Side-chain swaps in a nanobody against a bacterial stress-response A/B barrel protein

A helical lysine was the most distinctive residue of the site on the target, a bacterial stress-response A/B barrel domain-containing protein. The binder, a 118-residue nanobody (VHH), surrounded this lysine with several side chains and ran its CDR3 loop along a neighboring strand. All structures and binding outcomes described here came from computation, and none was measured.

Target sequence: MKALLTLTATLLLMLTSAQAADAPYRHVVFFKFKDSASAEQVNGIETAFAELAKKIDTVKGFEWGTNVSPEGLDDGFTHCFFVTFADKAGLEAYLPHAAHQEFVGRLKPLLDKVCVLDYVAR

Starting nanobody: QVKLEESGGGLVQAGGSLRLSCAASGSISDFYDMGWFRQAPGKEREFVADIKLSDGSTYYADSVKGRFTIYRDNYKNTVYLQMNSLKPEDTAVYYCNALDKNNLRLYWGQGTQVTVSS

The two are predicted to dock like this:
């Protein structure tokens, strides 16, 4: 009786742990820069974001690109940055991180618009 | 168009205090966040403090932590920056910033001068 209950509890913990590890947290950011932002200033932000992703150890993945959508449904957004964390706690450590605050300080004066979508991968 | 108006700047001696105000046209519930940036002569504009208006979460630059406090008053449609233990290095034009919920655009105030004498 005790040995059987111990085996079933161990198996259940293994199954619940495996399921929890498969649900990454995505932080997806869209920018439109001010018309007054130079190409050099925009390129500086692109480079700085990539360096930020390397500086913060809760960032597990990073990808970005410029908008090439042909449909006219993008509301003028020009950039997408796609940041992956292991879980929500990773984002919660990222947001107040000193490197992130410094990046935001460089970024916001150049932005016209920003949109953020956060989701748990399905 | 959103209008942000800063006030409360001035001349103060080192160790002193000031409170900056940023009044928004309409309701501050129309924003995702509001915050403060500053720019000293010849320098880039830098982040100071931010408040998320959905849950009241606050964020601070390391250089001001423990000295500055950002908070809101929904009744007056205003966000405040309480600045204590001021240093000459805090001398700058302070700008209010907000992210509008409706159009996702960033808006800025005109700035208010803070001068900290040694």

Residues are numbered sequentially along each chain, without an antibody numbering scheme. In the starting model, the target's lysine, Lys108, formed a salt bridge with the nanobody's Asp33, hydrogen-bonded to its Asn97, and lay against its Phe37, Leu106 and Trp108. Along the strand, CDR3 residues Leu104 and Leu106 made backbone hydrogen bonds with target Val114 and Asp112, respectively. Each mutant carried one swap in the nanobody and was compared with the running best, initially the starting design.

Mutant 1. R105Y was predicted to impair binding severely. The nanobody's Arg105, in CDR3, had formed a salt bridge with target Asp112 and rested against target Lys113, despite sharing its positive charge. With tyrosine there, the complex could not be modelled with confidence. A neutral ring cannot replace the ion pair, which was the likely cost, and the swap was dropped.

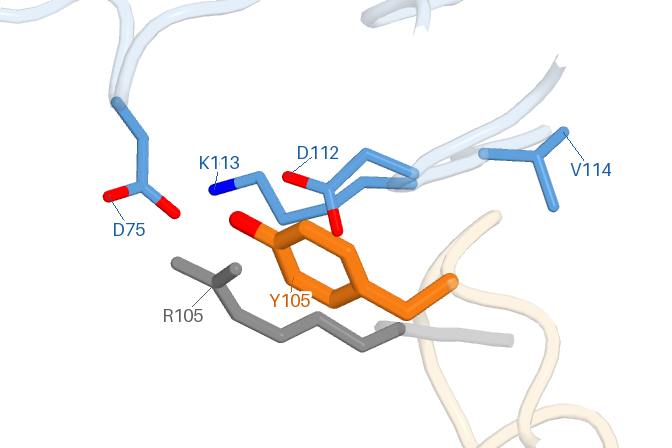
R105Y overlaid on the earlier design's pose, with the old side chain in gray, the new one in orange, and target Asp75, Asp112, Lys113 and Val114 in blue. In every panel, a dashed line is a polar contact in that particular model; only those that persist from model to model count as bonds in the text.

Mutant 2. R105W also gave a far poorer predicted binder, again without a reliable binding pose. Tryptophan offers a broad surface that might have covered the aliphatic part of target Lys113, but it has no charge to pair with target Asp112. The two aromatic swaps together suggested that bulk could not substitute for arginine's charge and flexible reach. Arg105 stayed.

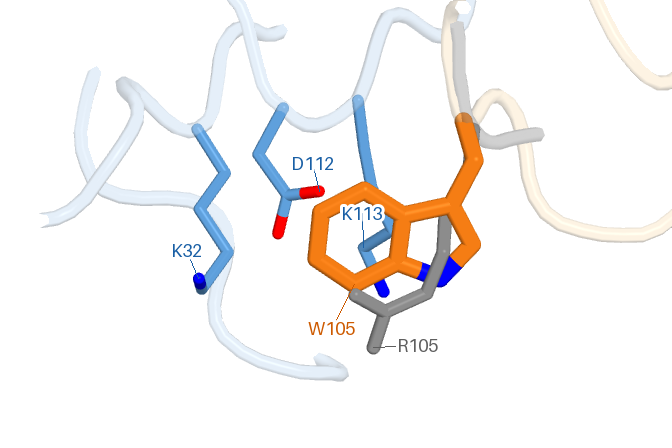
R105W overlaid on the earlier design's pose, with target Lys32, Asp112 and Lys113.

Mutant 3. Y59L was computed to be favorable and became the running best. In CDR2, Tyr59 had lain against target Leu95 and Pro96, whereas leucine kept only the contact with Pro96. Elsewhere, the nanobody's Glu44 came to rest against target Arg106. The smaller hydrophobic side chain may have let the nanobody settle a little differently, although the contacts did not establish the source of the gain.

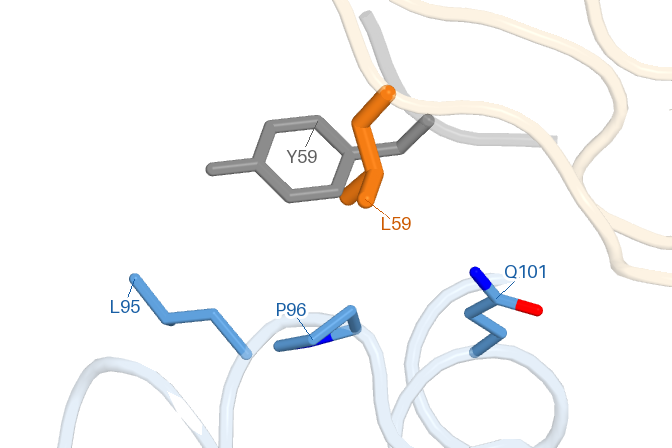
Y59L beside target Leu95, Pro96 and Gln101.

Mutant 4. With N103V, the nanobody was expected to be a much weaker binder. Both Asn103 and its replacement only grazed target Lys113, so little changed at this CDR3 position itself. Further along the loop, however, Leu106 lost its packing against target Val114. Valine branches at the beta carbon and tolerates fewer backbone conformations than asparagine, so it may have distorted the approach to the strand. The swap was not kept.

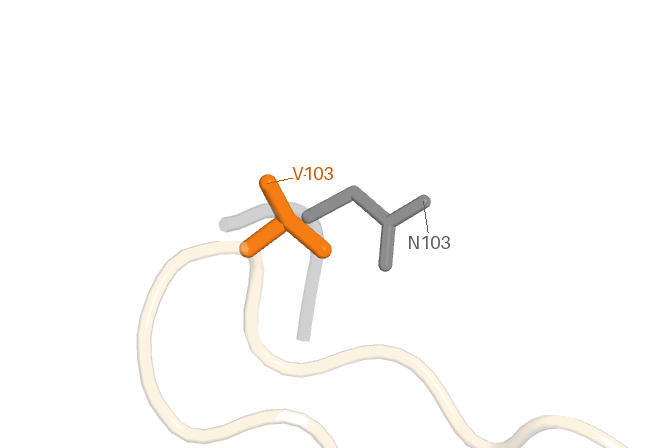
N103V, with no target residue near enough to be drawn.

Mutant 5. I28L was predicted to improve binding. Neither isoleucine nor leucine at this CDR1 position made a lasting contact with the target, so the interface did not explain the result. An indirect effect on the loop's shape or internal packing was possible. The running best now carried I28L+Y59L.

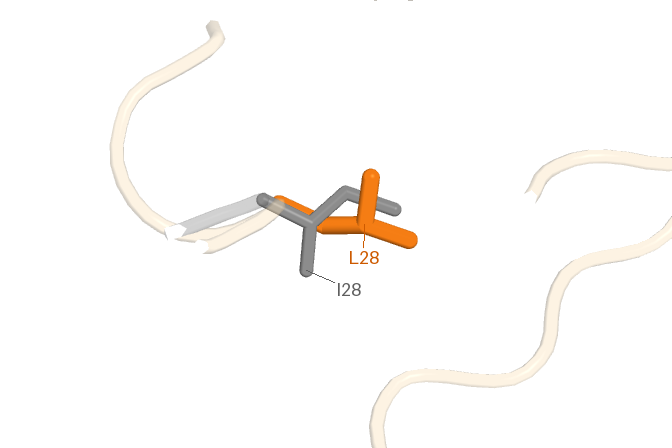
I28L, with no target residue within drawing range.

Mutant 6. L59I yielded a poorer predicted binder. Isoleucine met target Pro96 just as leucine had, leaving no change of partner to account for the difference. The two are isomers, so shape was the probable cause: leucine, branching farther from the backbone, seemed to suit this spot better than either isoleucine or the larger tyrosine. Leu59 was retained.

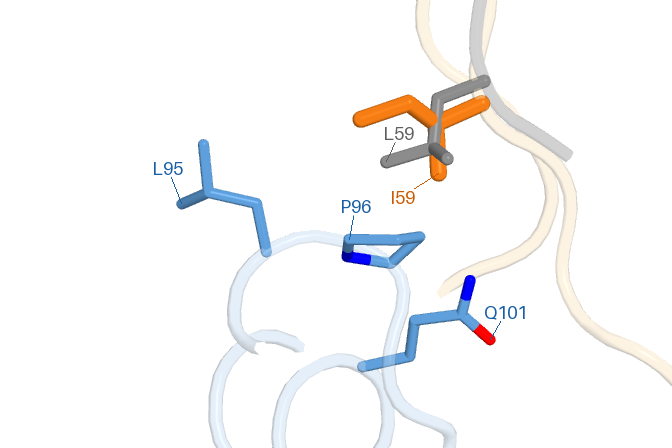
L59I beside target Leu95, Pro96 and Gln101.

Mutant 7. L104V was predicted to destabilize the complex greatly. The nanobody's Leu104 had packed against target Phe77 and Cys115 while its backbone hydrogen-bonded to target Val114. The valine mutant had no dependable pose from which to read new contacts. Valine is also hydrophobic, but it is shorter and places its branch next to the main chain, where it may have hindered the conformation needed to pair with the strand. It was discarded.

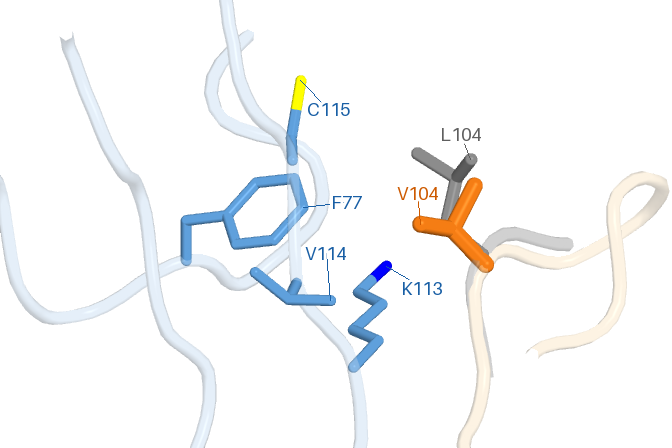
L104V with target Phe77, Lys113, Val114 and Cys115.

Mutant 8. L104S was computed to be strongly unfavorable. Serine preserved the backbone hydrogen bond to target Val114 but gave up the packing on target Phe77 and Cys115, and the nanobody's Leu106 lost contact with Val114. A small hydroxyl group beside this nonpolar patch presumably forfeited leucine's burial while offering nothing in return. The running best was unchanged.

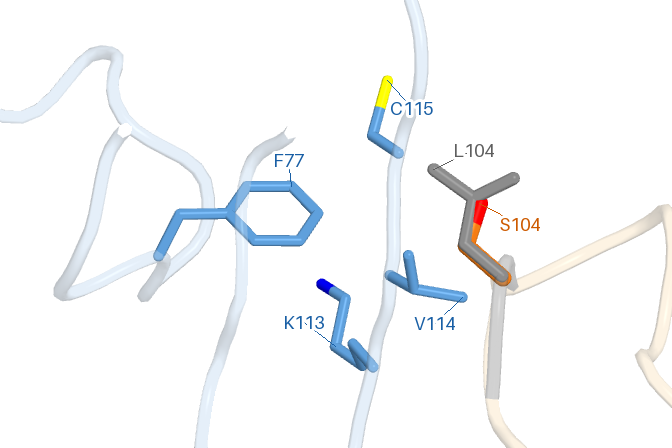
L104S with target Phe77, Lys113, Val114 and Cys115.

Mutant 9. L106W was expected to be a far weaker binder. In the running best, Leu106 of CDR3 sat among target Lys108, Leu111 and Val114, with its backbone hydrogen-bonded to target Asp112. No trustworthy arrangement of the complex emerged with tryptophan. Its rigid double ring was probably too large for the space between the target's helix and strand, and the swap was rejected.

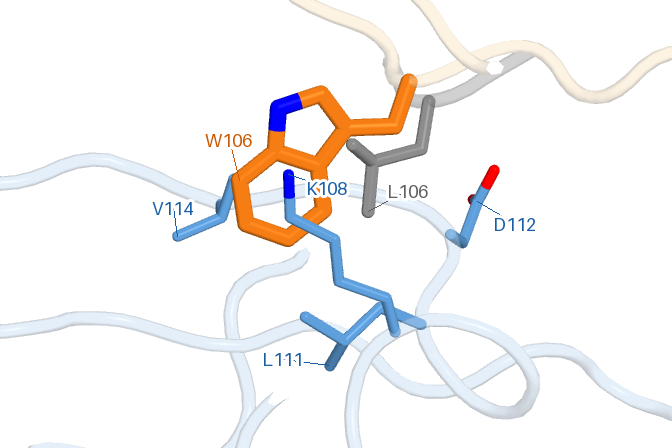
L106W overlaid on the earlier design's pose, with target Lys108, Leu111, Asp112 and Val114.

Mutant 10. L104G produced a better predicted binder. Like serine, glycine kept the backbone hydrogen bond to target Val114 and lost the packing on target Phe77 and Cys115, but this time contacts shifted across the interface. The nanobody's Asp33 regained the salt bridge to target Lys108 seen in the starting model, its Phe37 reached target Pro109, and its Arg45 came close to the like-charged target Lys34. Meanwhile, nanobody Phe37, Phe47 and Leu59 lost their contacts with target Val104, Gln101 and Pro96, respectively. Since valine and serine had fared badly, a smaller side chain was not explanation enough. More plausibly, having no side chain freed the backbone and let the nanobody reseat itself around Lys108. The running best became I28L+Y59L+L104G.

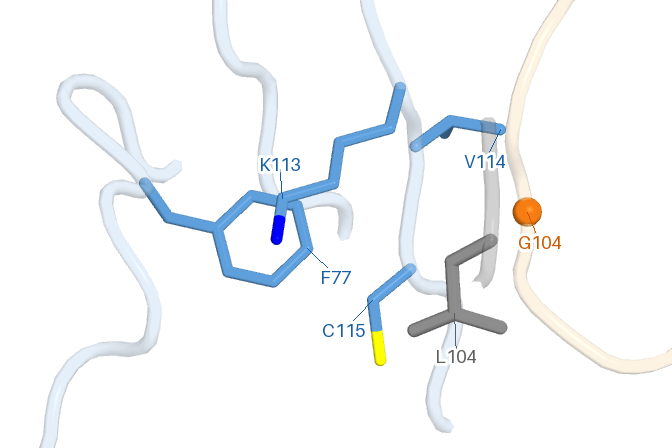
L104G with target Phe77, Lys113, Val114 and Cys115.

Mutant 11. G104F was predicted to impair binding markedly. Phenylalanine restored the packing on target Phe77 and Cys115 and kept the backbone bond to target Val114. The nanobody's Leu59 returned to target Pro96, its Tyr60 made a backbone hydrogen bond with target Gln101, and its Arg45 moved away from target Lys34. These changes looked helpful individually, but they resembled a return to the earlier seating, suggesting that filling the patch cost more in overall fit than it earned. Gly104 was kept.

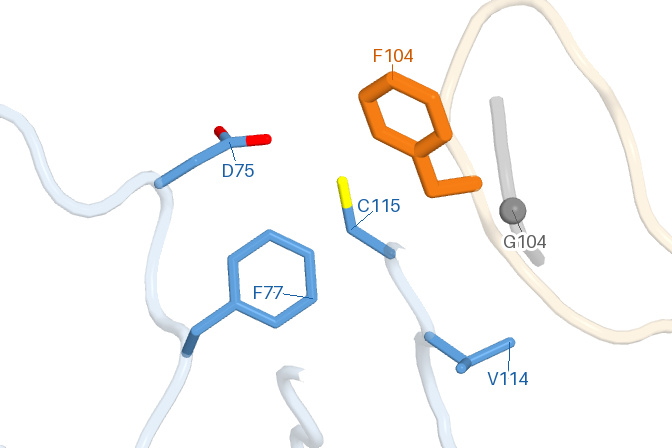
G104F with target Asp75, Phe77, Val114 and Cys115.

Mutant 12. N103S left predicted binding essentially unchanged. Asn103 had no persistent target contact in the running best, and serine merely brushed target Lys113 and Val114. Set beside the earlier valine mutant, this suggested that the loop accepted small polar residues here more readily than a branched hydrophobic one, although the two swaps were made in different backgrounds. With no clear gain, Asn103 remained.

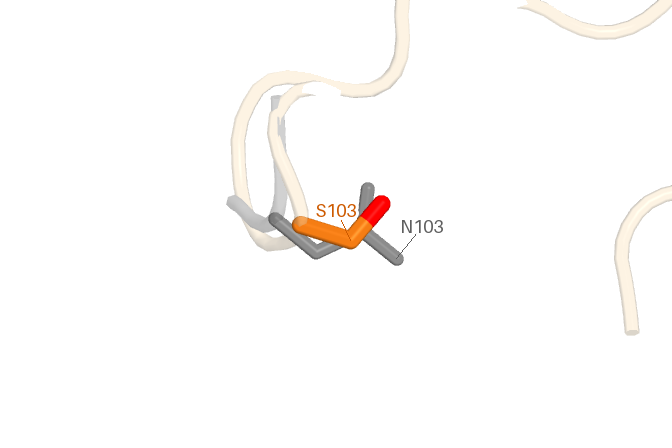
N103S, with no target residue close enough to be shown.

Mutant 13. L106P was computed to be unfavorable. Leu106 had packed on target Lys108 and Leu111 and paired its backbone with target Asp112; proline retained only the Leu111 contact. Proline has no amide hydrogen to donate and constrains the main chain, which probably explained the lost hydrogen bond. The nanobody's Asn97 gained a hydrogen bond to Lys108 and its Arg45 withdrew from target Lys34, but these changes evidently did not compensate. The swap was set aside.

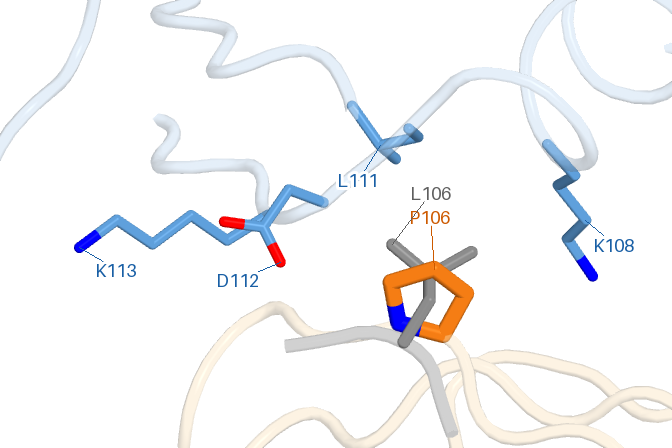
L106P with target Lys108, Leu111, Asp112 and Lys113.

Mutant 14. For L106F, the prediction was a much poorer binder. Phenylalanine kept leucine's contacts, including the backbone bond to target Asp112, and additionally touched target Lys113 and Val114. The nanobody's Asn97 again hydrogen-bonded to target Lys108. No lost contact accounted for the decline, but taken with the tryptophan mutant it suggested that an aromatic ring crowded this space. Leu106 stayed in place.

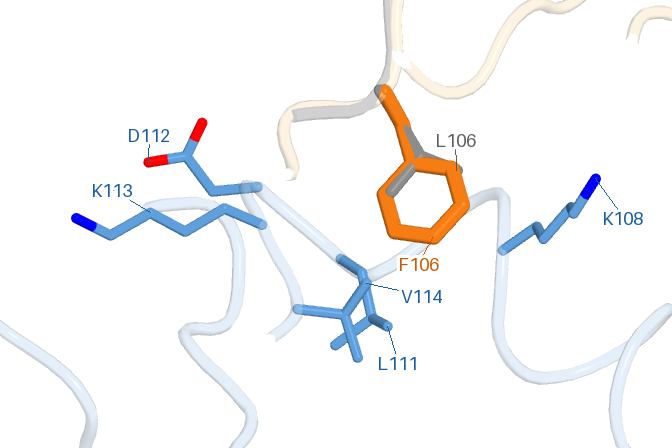
L106F with target Lys108, Leu111, Asp112, Lys113 and Val114.

Mutant 15. L106M was computed to be about neutral. Methionine reproduced leucine's packing on target Lys108 and Leu111 and its backbone bond to target Asp112. Being flexible, nonpolar and close to leucine in volume, it could presumably adapt to a space that the aromatic rings could not. It offered no clear advantage and was not carried forward.

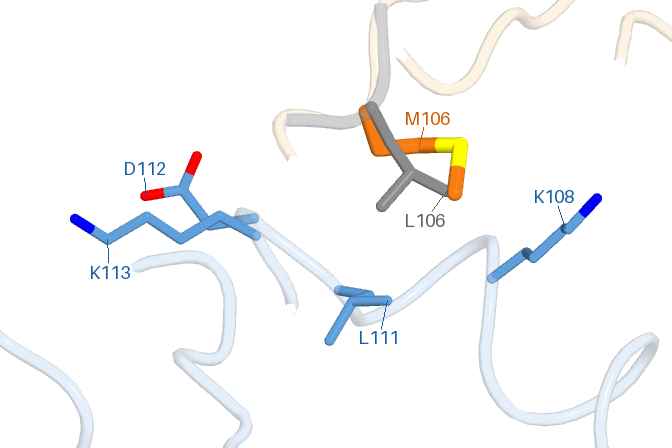
L106M with target Lys108, Leu111, Asp112 and Lys113.

Mutant 16. R105D was predicted to destabilize the complex substantially. Arginine's salt bridge with target Asp112 and its packing on target Lys113 gave way to glancing contacts with both. Aspartate might have complemented Lys113, but it formed no salt bridge there and put a negative charge near Asp112. New contacts from nanobody Asn97 to target Lys108 and from nanobody Leu106 to Lys113 did not offset the loss. As with the aromatic swaps, losing the ion pair was the likeliest cause, and Arg105 was retained.

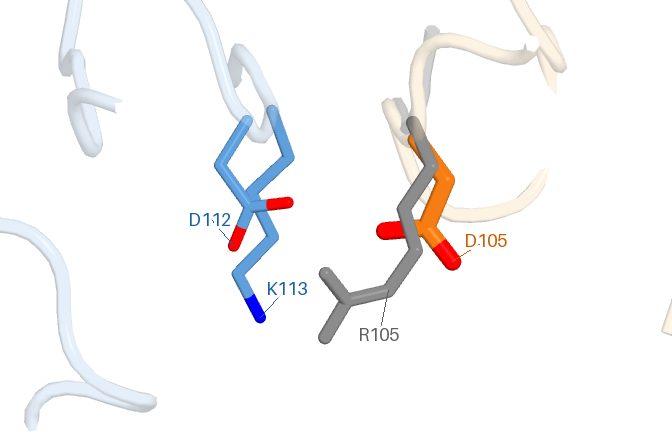
R105D beside target Asp112 and Lys113.

Mutant 17. G104P was expected to be a much weaker binder. Gly104 had contributed a backbone hydrogen bond to target Val114, and with proline the nanobody could not be placed confidently on the target. The swap exchanged the most flexible residue for the most constrained and removed an amide hydrogen, either of which could have disrupted pairing with the strand. It was not adopted.

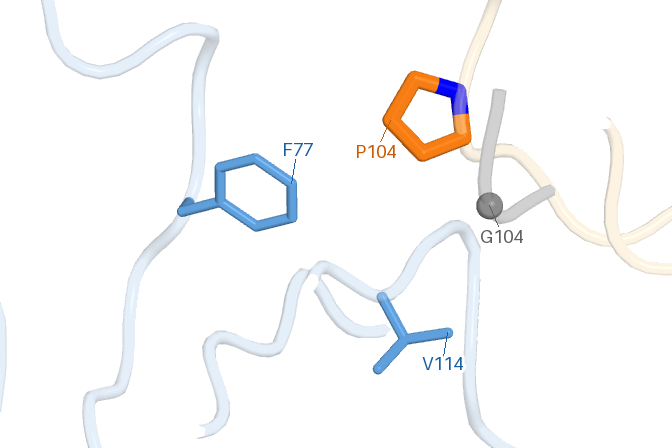
G104P beside target Phe77 and Val114.

The best design overall was mutant 10, I28L+Y59L+L104G. It was a far better predicted binder than the starting nanobody, and its interface was modelled with confidence.

Final nanobody: QVKLEESGGGLVQAGGSLRLSCAASGSLSDFYDMGWFRQAPGKEREFVADIKLSDGSTLYADSVKGRFTIYRDNYKNTVYLQMNSLKPEDTAVYYCNALDKNNGRLYWGQGTQVTVSS

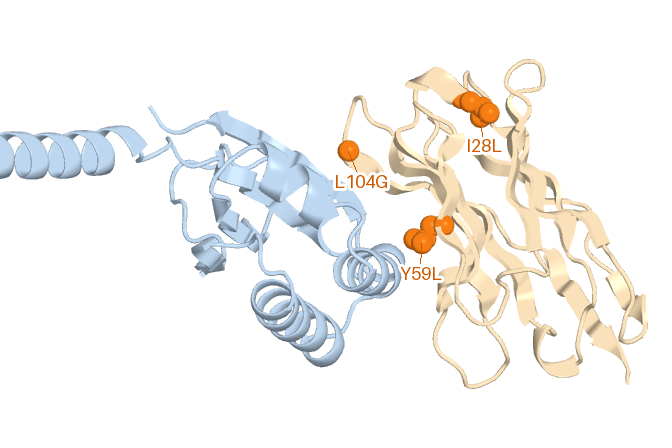
The whole final complex, with the target in pale blue, the nanobody in pale orange, and the side chains that differ from the start as orange spheres.

On this target, the predictions favored a binder that enclosed Lys108 and paired with the adjacent strand. In the final model, nanobody Asp33 and Asp50 formed salt bridges with that lysine, while Phe37, Leu106 and Trp108 packed against it. The nanobody's Phe37 and Trp108 also covered target Pro109, and its Leu99 lay on target Val114. Of these nanobody residues only Leu106 was varied, so the roles of the others rested on the modelled structure alone.

Along the strand, the predictions favored glycine at nanobody position 104 for backbone pairing with target Val114, arginine at 105 for the salt bridge with target Asp112, and leucine or methionine at 106 to pack on target Lys108 and Leu111 while keeping the backbone bond to Asp112. Asparagine or serine suited position 103. Leucine was preferred at 59, where it finally lay against target Gln101, and at 28, away from the interface. The predictions disfavored aromatic or acidic residues at 105, aromatic rings or proline at 106, valine at 103, isoleucine at 59, and every alternative to glycine tried at 104. Additional contacts did not by themselves make a better predicted binder, and side chains that let CDR3 lie undisturbed along the strand appeared to matter more.